Student: The target is a substrate-binding periplasmic protein from Pseudoalteromonas: MCRTFYTLIFILLCLDANANSKNLILGFIQDYPPYSYELNNQPKGRHVEQIIAISTTSGVAVDIEFYPVQQLLRKAVNGDIDGIVGLVYRDDRAEFLDYVLATKIDEVTVSLYTLKQKRNIDELINKKAILAAKIGFALNDDLHAKLNAKGVELYRFSDISIVLKLMESERIDGIIHSDNAITLENQYKNILFKSEEVLTSEPTYLTFSKTLNPVKVKLASKLSSALLDSKK

The starting nanobody, numbered sequentially rather than by an antibody scheme, is: EVQLQASGGGLVQPGGSLRLSCAASGIISRIRFMSWYRQAPGKQREVVATISSGGRTKYQDSVEGRFTISRDMAKNTVYLQMNSLKPEDTAVYFCNAIVDFESWQEYWGQGTQVTVSS

Backbone model:
């Protein structure tokens, strides 16, 4: 029932808390340091900290949940969560989500990853490198245009293990990816090296499902106002 | 579902030239990379030159400036022009393709012998 898992007596208290429709349920990208993650069952990260802060100043109670991006999107469309924190803007997402565009909540960084040693992007551009990105990873428009104008080829893959084989045979020179140190470090520790420079910094936003009931719309508006005030 | 046929090897004197050909057949629209590998006696197979579907070429340092990979799109054939050949270029040369179907797959042609000796 509740994450706290109380006894039968506390199950009755959990049932009362679960009936509380006045909390905003906000989803975060799971396993995504330094932005959003869990450590010892505690929510952590820069996106989480900002939401906790504005929840406190606005008086809007927030429940925090963690899921992969695709599950977050499905849950918001289905009304299972009220909003998603830390998404980059995309037109297709904005069909189902109301973005608080008045101010970003944070930024996520995109870097170059190479074998054997760190490389910078200008070095690879000068060699007219062949780069890879995962299928569905949207590059910043300016970065994408720069790569195209400089003759850098970009290939899309569903499976990073194949990209590593192609990098080992020197057919692919590097991977462009958002910074997710836990996933890349855990799977490919001492194999992939992140660039010193950040290629792009993408603004991330507080978003709300377009399916909110009127009570939740008022709470979302209060939280959004608190976010805007916090950036002054 | 991709077949590769390599040809053009032979015996040549140092400083000479050879042109290798690799004809691809089957479902060739999904080929993303075509490469030449070589394997000298007692050594591991190594990549010599690669051409991407976008036309980018890459070369092993020891052959850059001497070897040229190119393709004829109408014939679905990739060439390796080998100039200024040296005895250390003696090897069996193999054509390779990386193909994108549902997952990325690798295909090999038969080897063709190149021998550089006086």
């Amino acid at each position: 029932m509740c994450r706290t898992f109380y006894t039968l007596i506390f199950i009755l208290l959990c049932l009362d808390a679960n009936a509380n429709s006045k909390n905003l349920i906000l989803g975060f990208i799971q396993d995504y340091p330094p932005y959003s993650y869990e450590l010892n069952n505690q929510p952590k990260g820069r996106h989480v900290e900002q939401i906790i802060a504005i929840s406190t100043t606005s008086g809007v109670a927030v429940d925090i949940e963690f899921y992969p991006v695709q599950q977050l999107l499905r849950k918001a469309v289905n009304g299972d969560i009220d909003g998603i924190v830390g998404l980059v803007y995309r037109d297709d997402r904005a069909e189902f989500l109301d973005y608080v565009l008045a101010t970003k909540i944070d930024e996520v960084t995109v870097s170059l990853y190479t074998l054997k040693q760190k490389r910078n992007i200008d070095e690879l551009i000068n060699k007219k490198a062949i780069l890879a990105a995962k299928i569905g990873f949207a590059l910043n428009d300016d970065l994408h245009a720069k790569l195209n104008a400089k003759g850098v080829e970009l290939y899309r893959f569903s499976d990073i293990s194949i990209v590593l084989k192609l990098m080992e045979s020197e057919r692919i020179d590097g991977i462009i990816h958002s910074d997710n140190a836990i996933t890349l470090e855990n799977q490919y520790k001492n194999i992939l090296f992140k660039s010193e420079e950040v290629l792009t910094s993408e603004p991330t936003y507080l978003t709300f499902s377009k399916t909110l009931n009127p009570v939740k719309v008022k709470l979302a508006s209060k939280l959004s106002s608190a976010l805007l005030d916090s950036k002054k | 579902e991709v077949q590769l046929q390599a040809s053009g090897g032979g015996l040549v004197q140092p400083g000479g030239s050879l042109r290798l050909s690799c004809a691809a057949s089957g479902i060739i629209s999904r080929i993303r990379f075509m490469s030449w590998y070589r394997q000298a006696p007692g050594k591991q197979r190594e990549v010599v030159a690669t051409i991407s579907s976008g036309g980018r070429t890459k070369y092993q340092d020891s052959v850059e400036g001497r070897f040229t990979i190119s393709r004829d799109m109408a014939k679905n054939t990739v060439y390796l022009q080998m100039n200024s050949l040296k005895p250390e270029d003696t090897a069996v040369y193999f054509c390779n393709a990386i193909v994108d179907f549902e997952s990325w797959q690798e295909y090999w042609g038969q080897g063709t012998q190149v021998t550089v000796s006086s």

Tutor: None of these binders has been made or tested, so all structures and binding effects are predictions.

Student: How does mutating the binder's Ser52 to Asn change affinity?

Tutor: It probably lowers it. Ser52, in CDR2, hydrogen-bonds to the target's Glu153. With Asn there is no reliable bound pose, so I can only infer that the larger amide fits poorly where the hydroxyl sits. The starting design remains the parent.

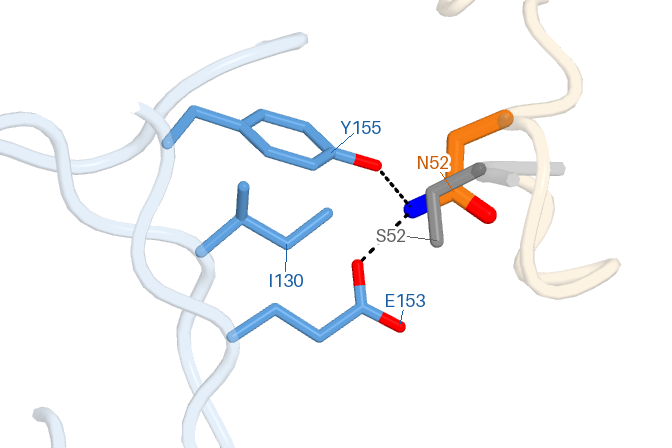
Ser52 to Asn beside target Ile130, Glu153 and Tyr155, with the old side chain gray, the new one orange and target residues blue. Here and below, any dashes link polar atoms that lie close in one sampled model; only those that persist from model to model count as bonds in the text.

Student: Is Phe33 to Leu an upgrade?

Tutor: No, a predicted downgrade, so Phe stays. This CDR1 ring lies against the target's Ile130, Tyr155, Leu166, Arg171 and Ile172, a largely hydrophobic patch. The Leu design cannot be placed with confidence. Leu is also hydrophobic, but may cover too little of that surface.

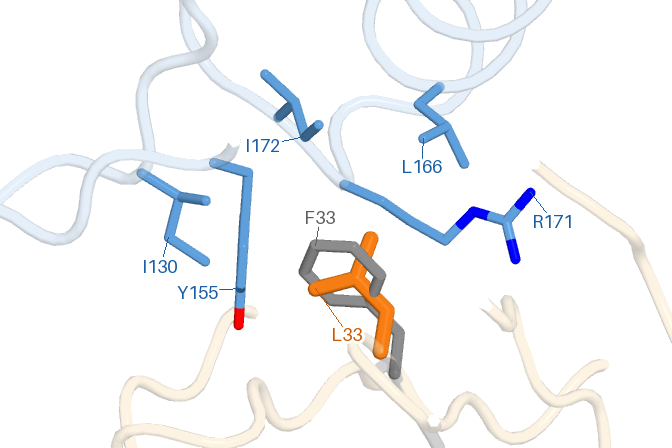
Phe33 to Leu among target Ile130, Tyr155, Leu166, Arg171 and Ile172.

Student: What consequence does Arg56 to Ile have for binding?

Tutor: Predicted binding becomes stronger, and this design becomes the parent. In CDR2, Arg56 touches the target's Lys128 and Ile130 and hydrogen-bonds to its Gly151 backbone. Ile rests against Ile130 and Glu153 instead. Hydrogen bonds also appear from the binder's Gly54 backbone to target Glu153, and from the binder's Trp104 to the target's Arg156 backbone. A compact side chain may let the binder settle more snugly.

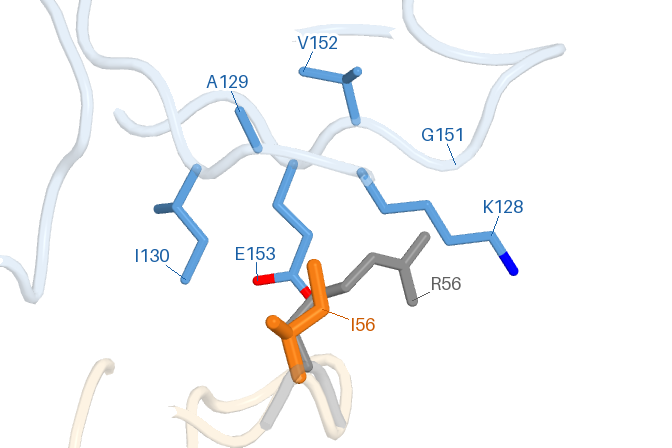
Arg56 to Ile near target Lys128, Ile130, Gly151 and Glu153.

Student: I wonder how Ser52 to Trp with Lys58 to Leu affects recognition of the target.

Tutor: Modelled recognition suffers badly, and neither is kept. In the parent, Lys58 of CDR2 forms a salt bridge with the target's Asp173 and touches its Ile130 and Arg171. Leu cannot make that bridge, and Trp may crowd the space by target Glu153. No dependable pose emerges, and either mutation could be responsible.

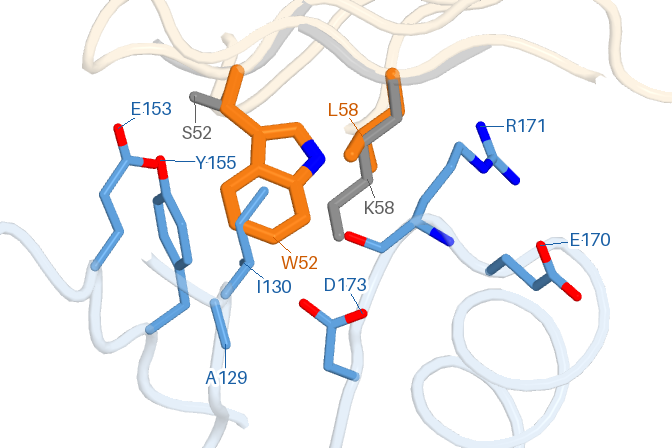
Ser52 to Trp and Lys58 to Leu, overlaid on the parent's pose, near target Ile130, Glu153 and Asp173.

Student: So if I introduce Ile28 to Thr, Arg32 to Leu and Glu102 to Tyr, does binding go down?

Tutor: No, it is predicted to hold about steady, and the parent is unchanged. In CDR1, position 28 makes no lasting contact either way, and Leu32 leans on target Tyr155 as Arg does. In CDR3, Glu102 grazes target Ser158, whereas Tyr meets Ile135. The binder's Glu106 gains a salt bridge to target Arg171, while its Phe33 loses touch with target Leu166. Gains and losses may cancel.

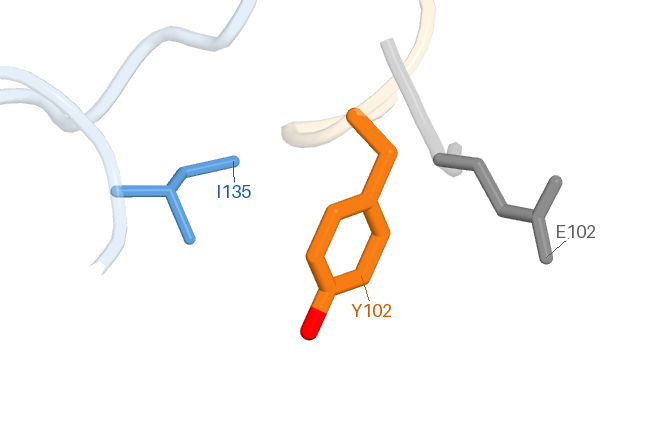
Glu102 to Tyr beside target Ile135.

Student: Does Ile98 to Val weaken or strengthen the association?

Tutor: Neither, in the prediction, so Ile stays. Both side chains reach from CDR3 to the target's Leu166, suggesting that the extra methyl group matters little. Elsewhere, binder Ile56 picks up target Lys128, and binder Phe33 loses Leu166.

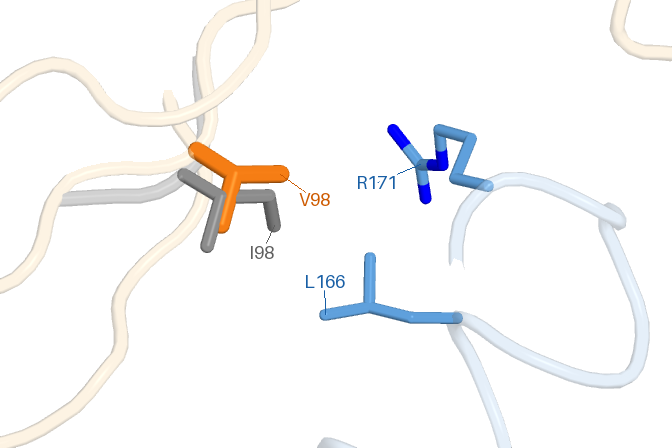
Ile98 to Val near target Leu166 and Arg171.

Student: How does Ser52 to Gln change affinity?

Tutor: It probably lowers it sharply, and Ser stays. Gln could in principle hydrogen-bond to target Glu153 as Ser does, yet it yields no convincing complex. Together with Asn, this suggests that polarity is not enough and the side chain must also be small.

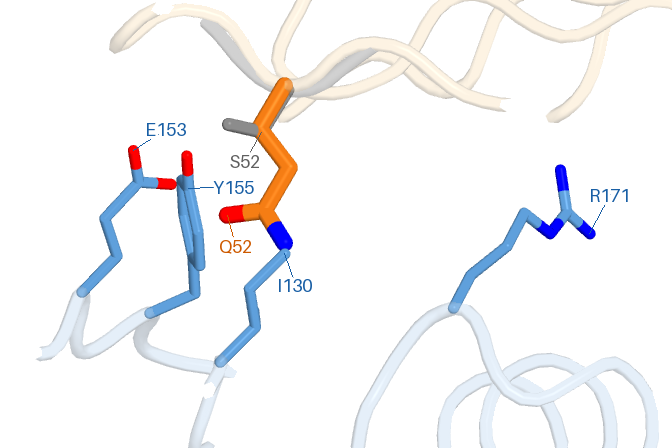
Ser52 to Gln, overlaid on the parent's pose, near target Ile130, Glu153 and Tyr155.

Student: Is combining Phe33 to Val, Ile56 to Arg and Ile98 to Val an upgrade?

Tutor: No, a large predicted downgrade, with no trustworthy pose, and none is kept. Val98 alone is neutral, while Arg56 undoes an earlier gain. Val33 removes the ring from the target's hydrophobic patch, which makes it a suspect given the Leu result, but its share isn't isolated.

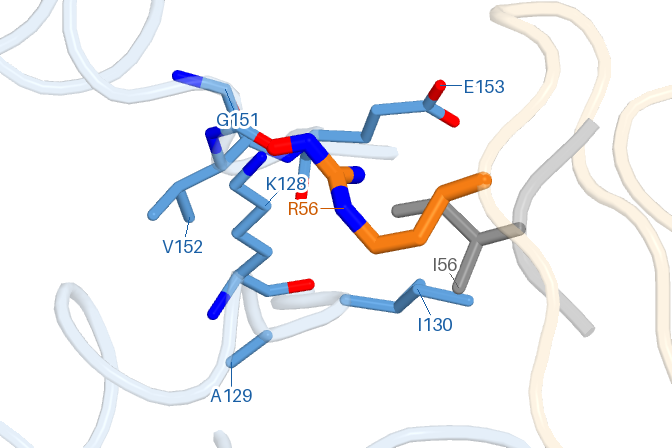
Ile56 to Arg near target Lys128, Ile130, Gly151 and Glu153.

Student: What does Ser35 to Pro do to binding?

Tutor: Computed binding becomes much weaker, so Ser stays. This CDR1 residue hydrogen-bonds to the target's Arg171. Pro lacks both the hydroxyl and a backbone NH, so it may disturb the local fold as well as that bond, though the pose is too uncertain to tell.

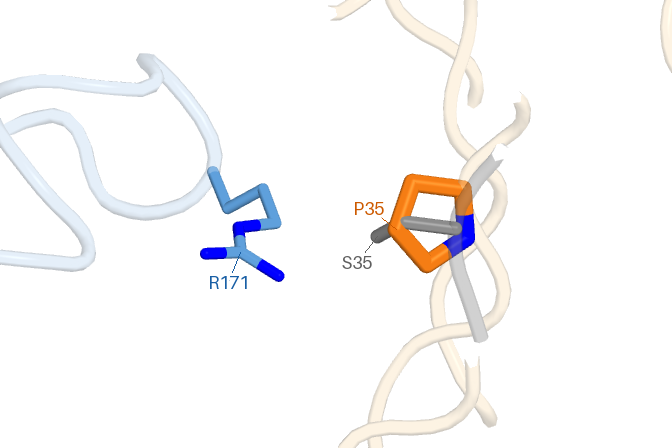
Ser35 to Pro beside target Arg171.

Student: Help me understand the effect of Ser52 to Tyr with Lys58 to Phe on recognition.

Tutor: Recognition is expected to suffer greatly, and the parent stands. The binder finds no well-defined placement. Plausibly, Tyr is too bulky to replace Ser against target Glu153, and Phe has no charge to pair with target Asp173. The two effects cannot be separated here.

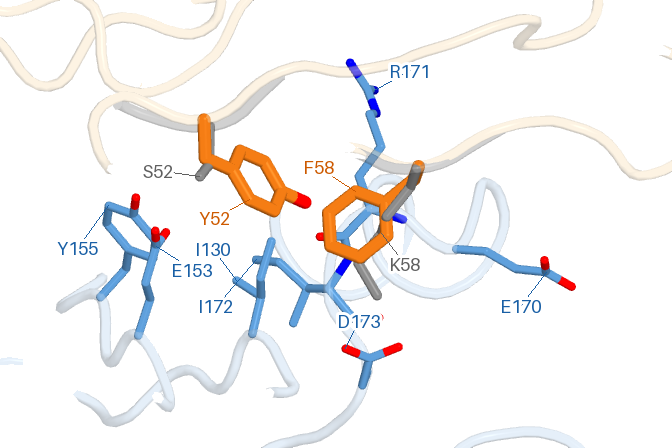
Ser52 to Tyr and Lys58 to Phe, overlaid on the parent's pose, near target Glu153, Tyr155 and Asp173.

Student: If I introduce Lys58 to Arg and Gln105 to Lys, does binding drop?

Tutor: No, predicted binding goes up, and both enter the parent. Arg58 keeps the salt bridge to target Asp173 but loses Lys's contacts with Ile130 and Arg171, and binder Phe33 slips off target Leu166. Position 105, in CDR3, has no persistent contact before or after. Arg's broad charged group can pair well with a carboxylate, but the contacts don't explain the gain or show which mutation provides it.

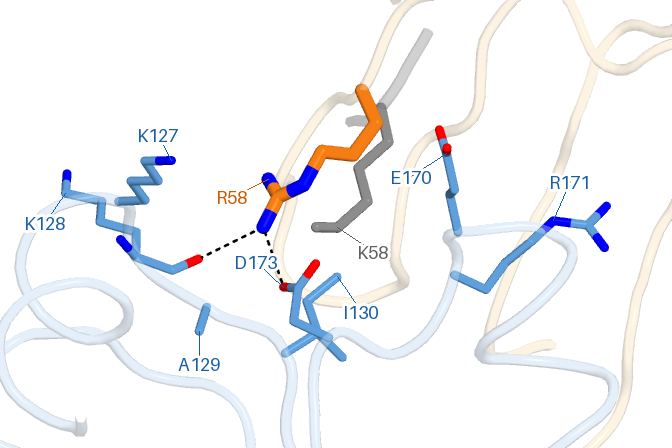
Lys58 to Arg near target Ile130, Glu170, Arg171 and Asp173.

Student: Does the design with Ser53 to Asp, Asn96 to Trp and Ser103 to Thr weaken or strengthen the association?

Tutor: It is predicted to do neither, so these aren't carried forward. In CDR2, Ser53 hydrogen-bonds to target Tyr155, while Asp rests on that residue and bonds to it through the binder's backbone. In CDR3, Trp96 trades Asn's hydrogen bond to target Arg171 for packing against Leu166 and Arg171, and Thr103 loses a faint touch on target Ile162. New contacts elsewhere, including binder Val47 with target Arg171, bring no clear net benefit.

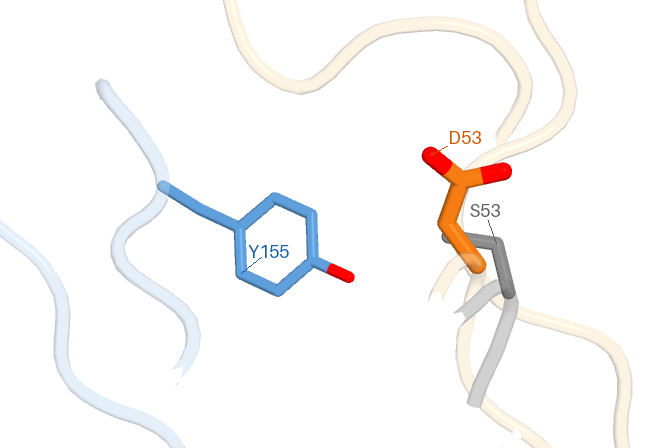
Ser53 to Asp beside target Tyr155.

Student: How do Ile28 to Thr and Ile56 to Gln change affinity?

Tutor: They probably lower it, and the parent stays. Position 28 still has no stable contact. Ile56 touches the target's Lys128, Ile130 and Glu153; Gln keeps the last two and hydrogen-bonds to the Lys128 backbone. Binder Phe33 regains target Leu166, and binder Arg58 adds target Ile130 and a bond to the Glu170 backbone. Binder Gly54 loses its bond to Glu153, but the contacts overall don't explain the decline.

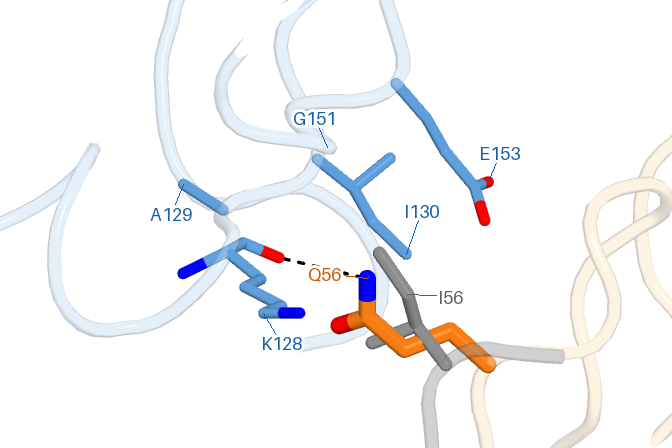
Ile56 to Gln near target Lys128, Ile130 and Glu153.

Student: Is Ile56 to Gln with Arg32 to Leu and Phe101 to Glu an upgrade?

Tutor: Yes, a predicted upgrade, and all three join the parent. Gln56 again bonds to the target's Lys128 backbone, this time keeping all three of Ile's packing partners. The same shifts recur at binder Phe33, Gly54 and Arg58. Leu32 takes over Arg's contact with target Tyr155, and position 101, in CDR3, has no consistent contact as Phe or Glu. Such similar contacts hardly explain the opposite outcome, and no single mutation can take the credit.

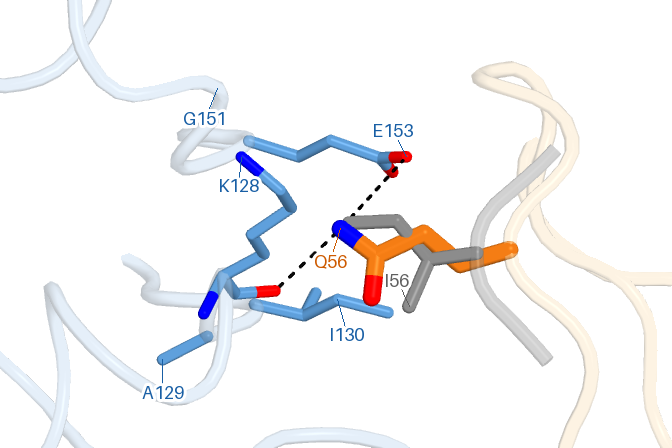
Ile56 to Gln with target Lys128, Ala129, Ile130, Gly151 and Glu153.

Student: What consequence do Ser35 to Asp, Arg58 to His and Trp104 to Glu have for binding?

Tutor: Predicted binding becomes far weaker, without a credible pose, and none is kept. The parent's Trp104, in CDR3, spreads across the target's Tyr155, Arg156, Phe157, Ile162, Val163, Leu166 and Ile172, a mostly nonpolar surface likely to suit Glu poorly. His58, shorter than Arg and mostly neutral, probably gives up the bridge to target Asp173. Asp35 could attract target Arg171 but may not fit as Ser does. Any of the three could contribute.

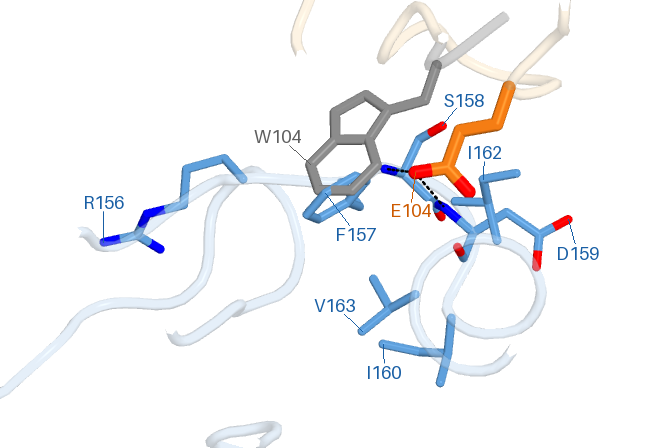
Trp104 to Glu near target Arg156, Phe157, Ile162 and Val163.

Student: Which design is best overall?

Tutor: The one carrying Arg32 to Leu, Arg56 to Gln, Lys58 to Arg, Phe101 to Glu and Gln105 to Lys. It is predicted to bind far better than the start, with moderate confidence in its interface. Its sequence is: EVQLQASGGGLVQPGGSLRLSCAASGIISRILFMSWYRQAPGKQREVVATISSGGQTRYQDSVEGRFTISRDMAKNTVYLQMNSLKPEDTAVYFCNAIVDEESWKEYWGQGTQVTVSS

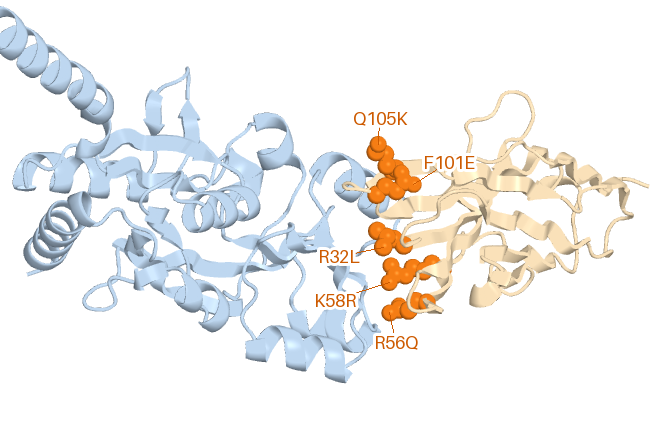
The final complex, with the target pale blue, the binder pale orange and side chains that differ from the start as orange spheres.

Student: What does this target want from a binder?

Tutor: The predictions favor keeping the aromatic Phe33 and Trp104 on the target's hydrophobic surface around Tyr155, Leu166 and Ile172, supported by Ile or Val at binder position 98. They favor small hydroxyl side chains at 52 and 35, facing target Glu153 and Arg171 respectively. The binder's Tyr37 and Asn96 also hydrogen-bond to that arginine.

At position 58, the favored designs keep a positive charge for target Asp173, with Arg in the best. At 56, an uncharged side chain against target Ile130 can do well: Ile helps on its own, while designs with Gln go either way depending on the accompanying mutations.

The predictions argue against enlarging Ser52, shrinking Phe33 or putting Pro at 35. Removing the charge at 58 or making 104 acidic also looks risky, though that evidence comes only from combined mutations.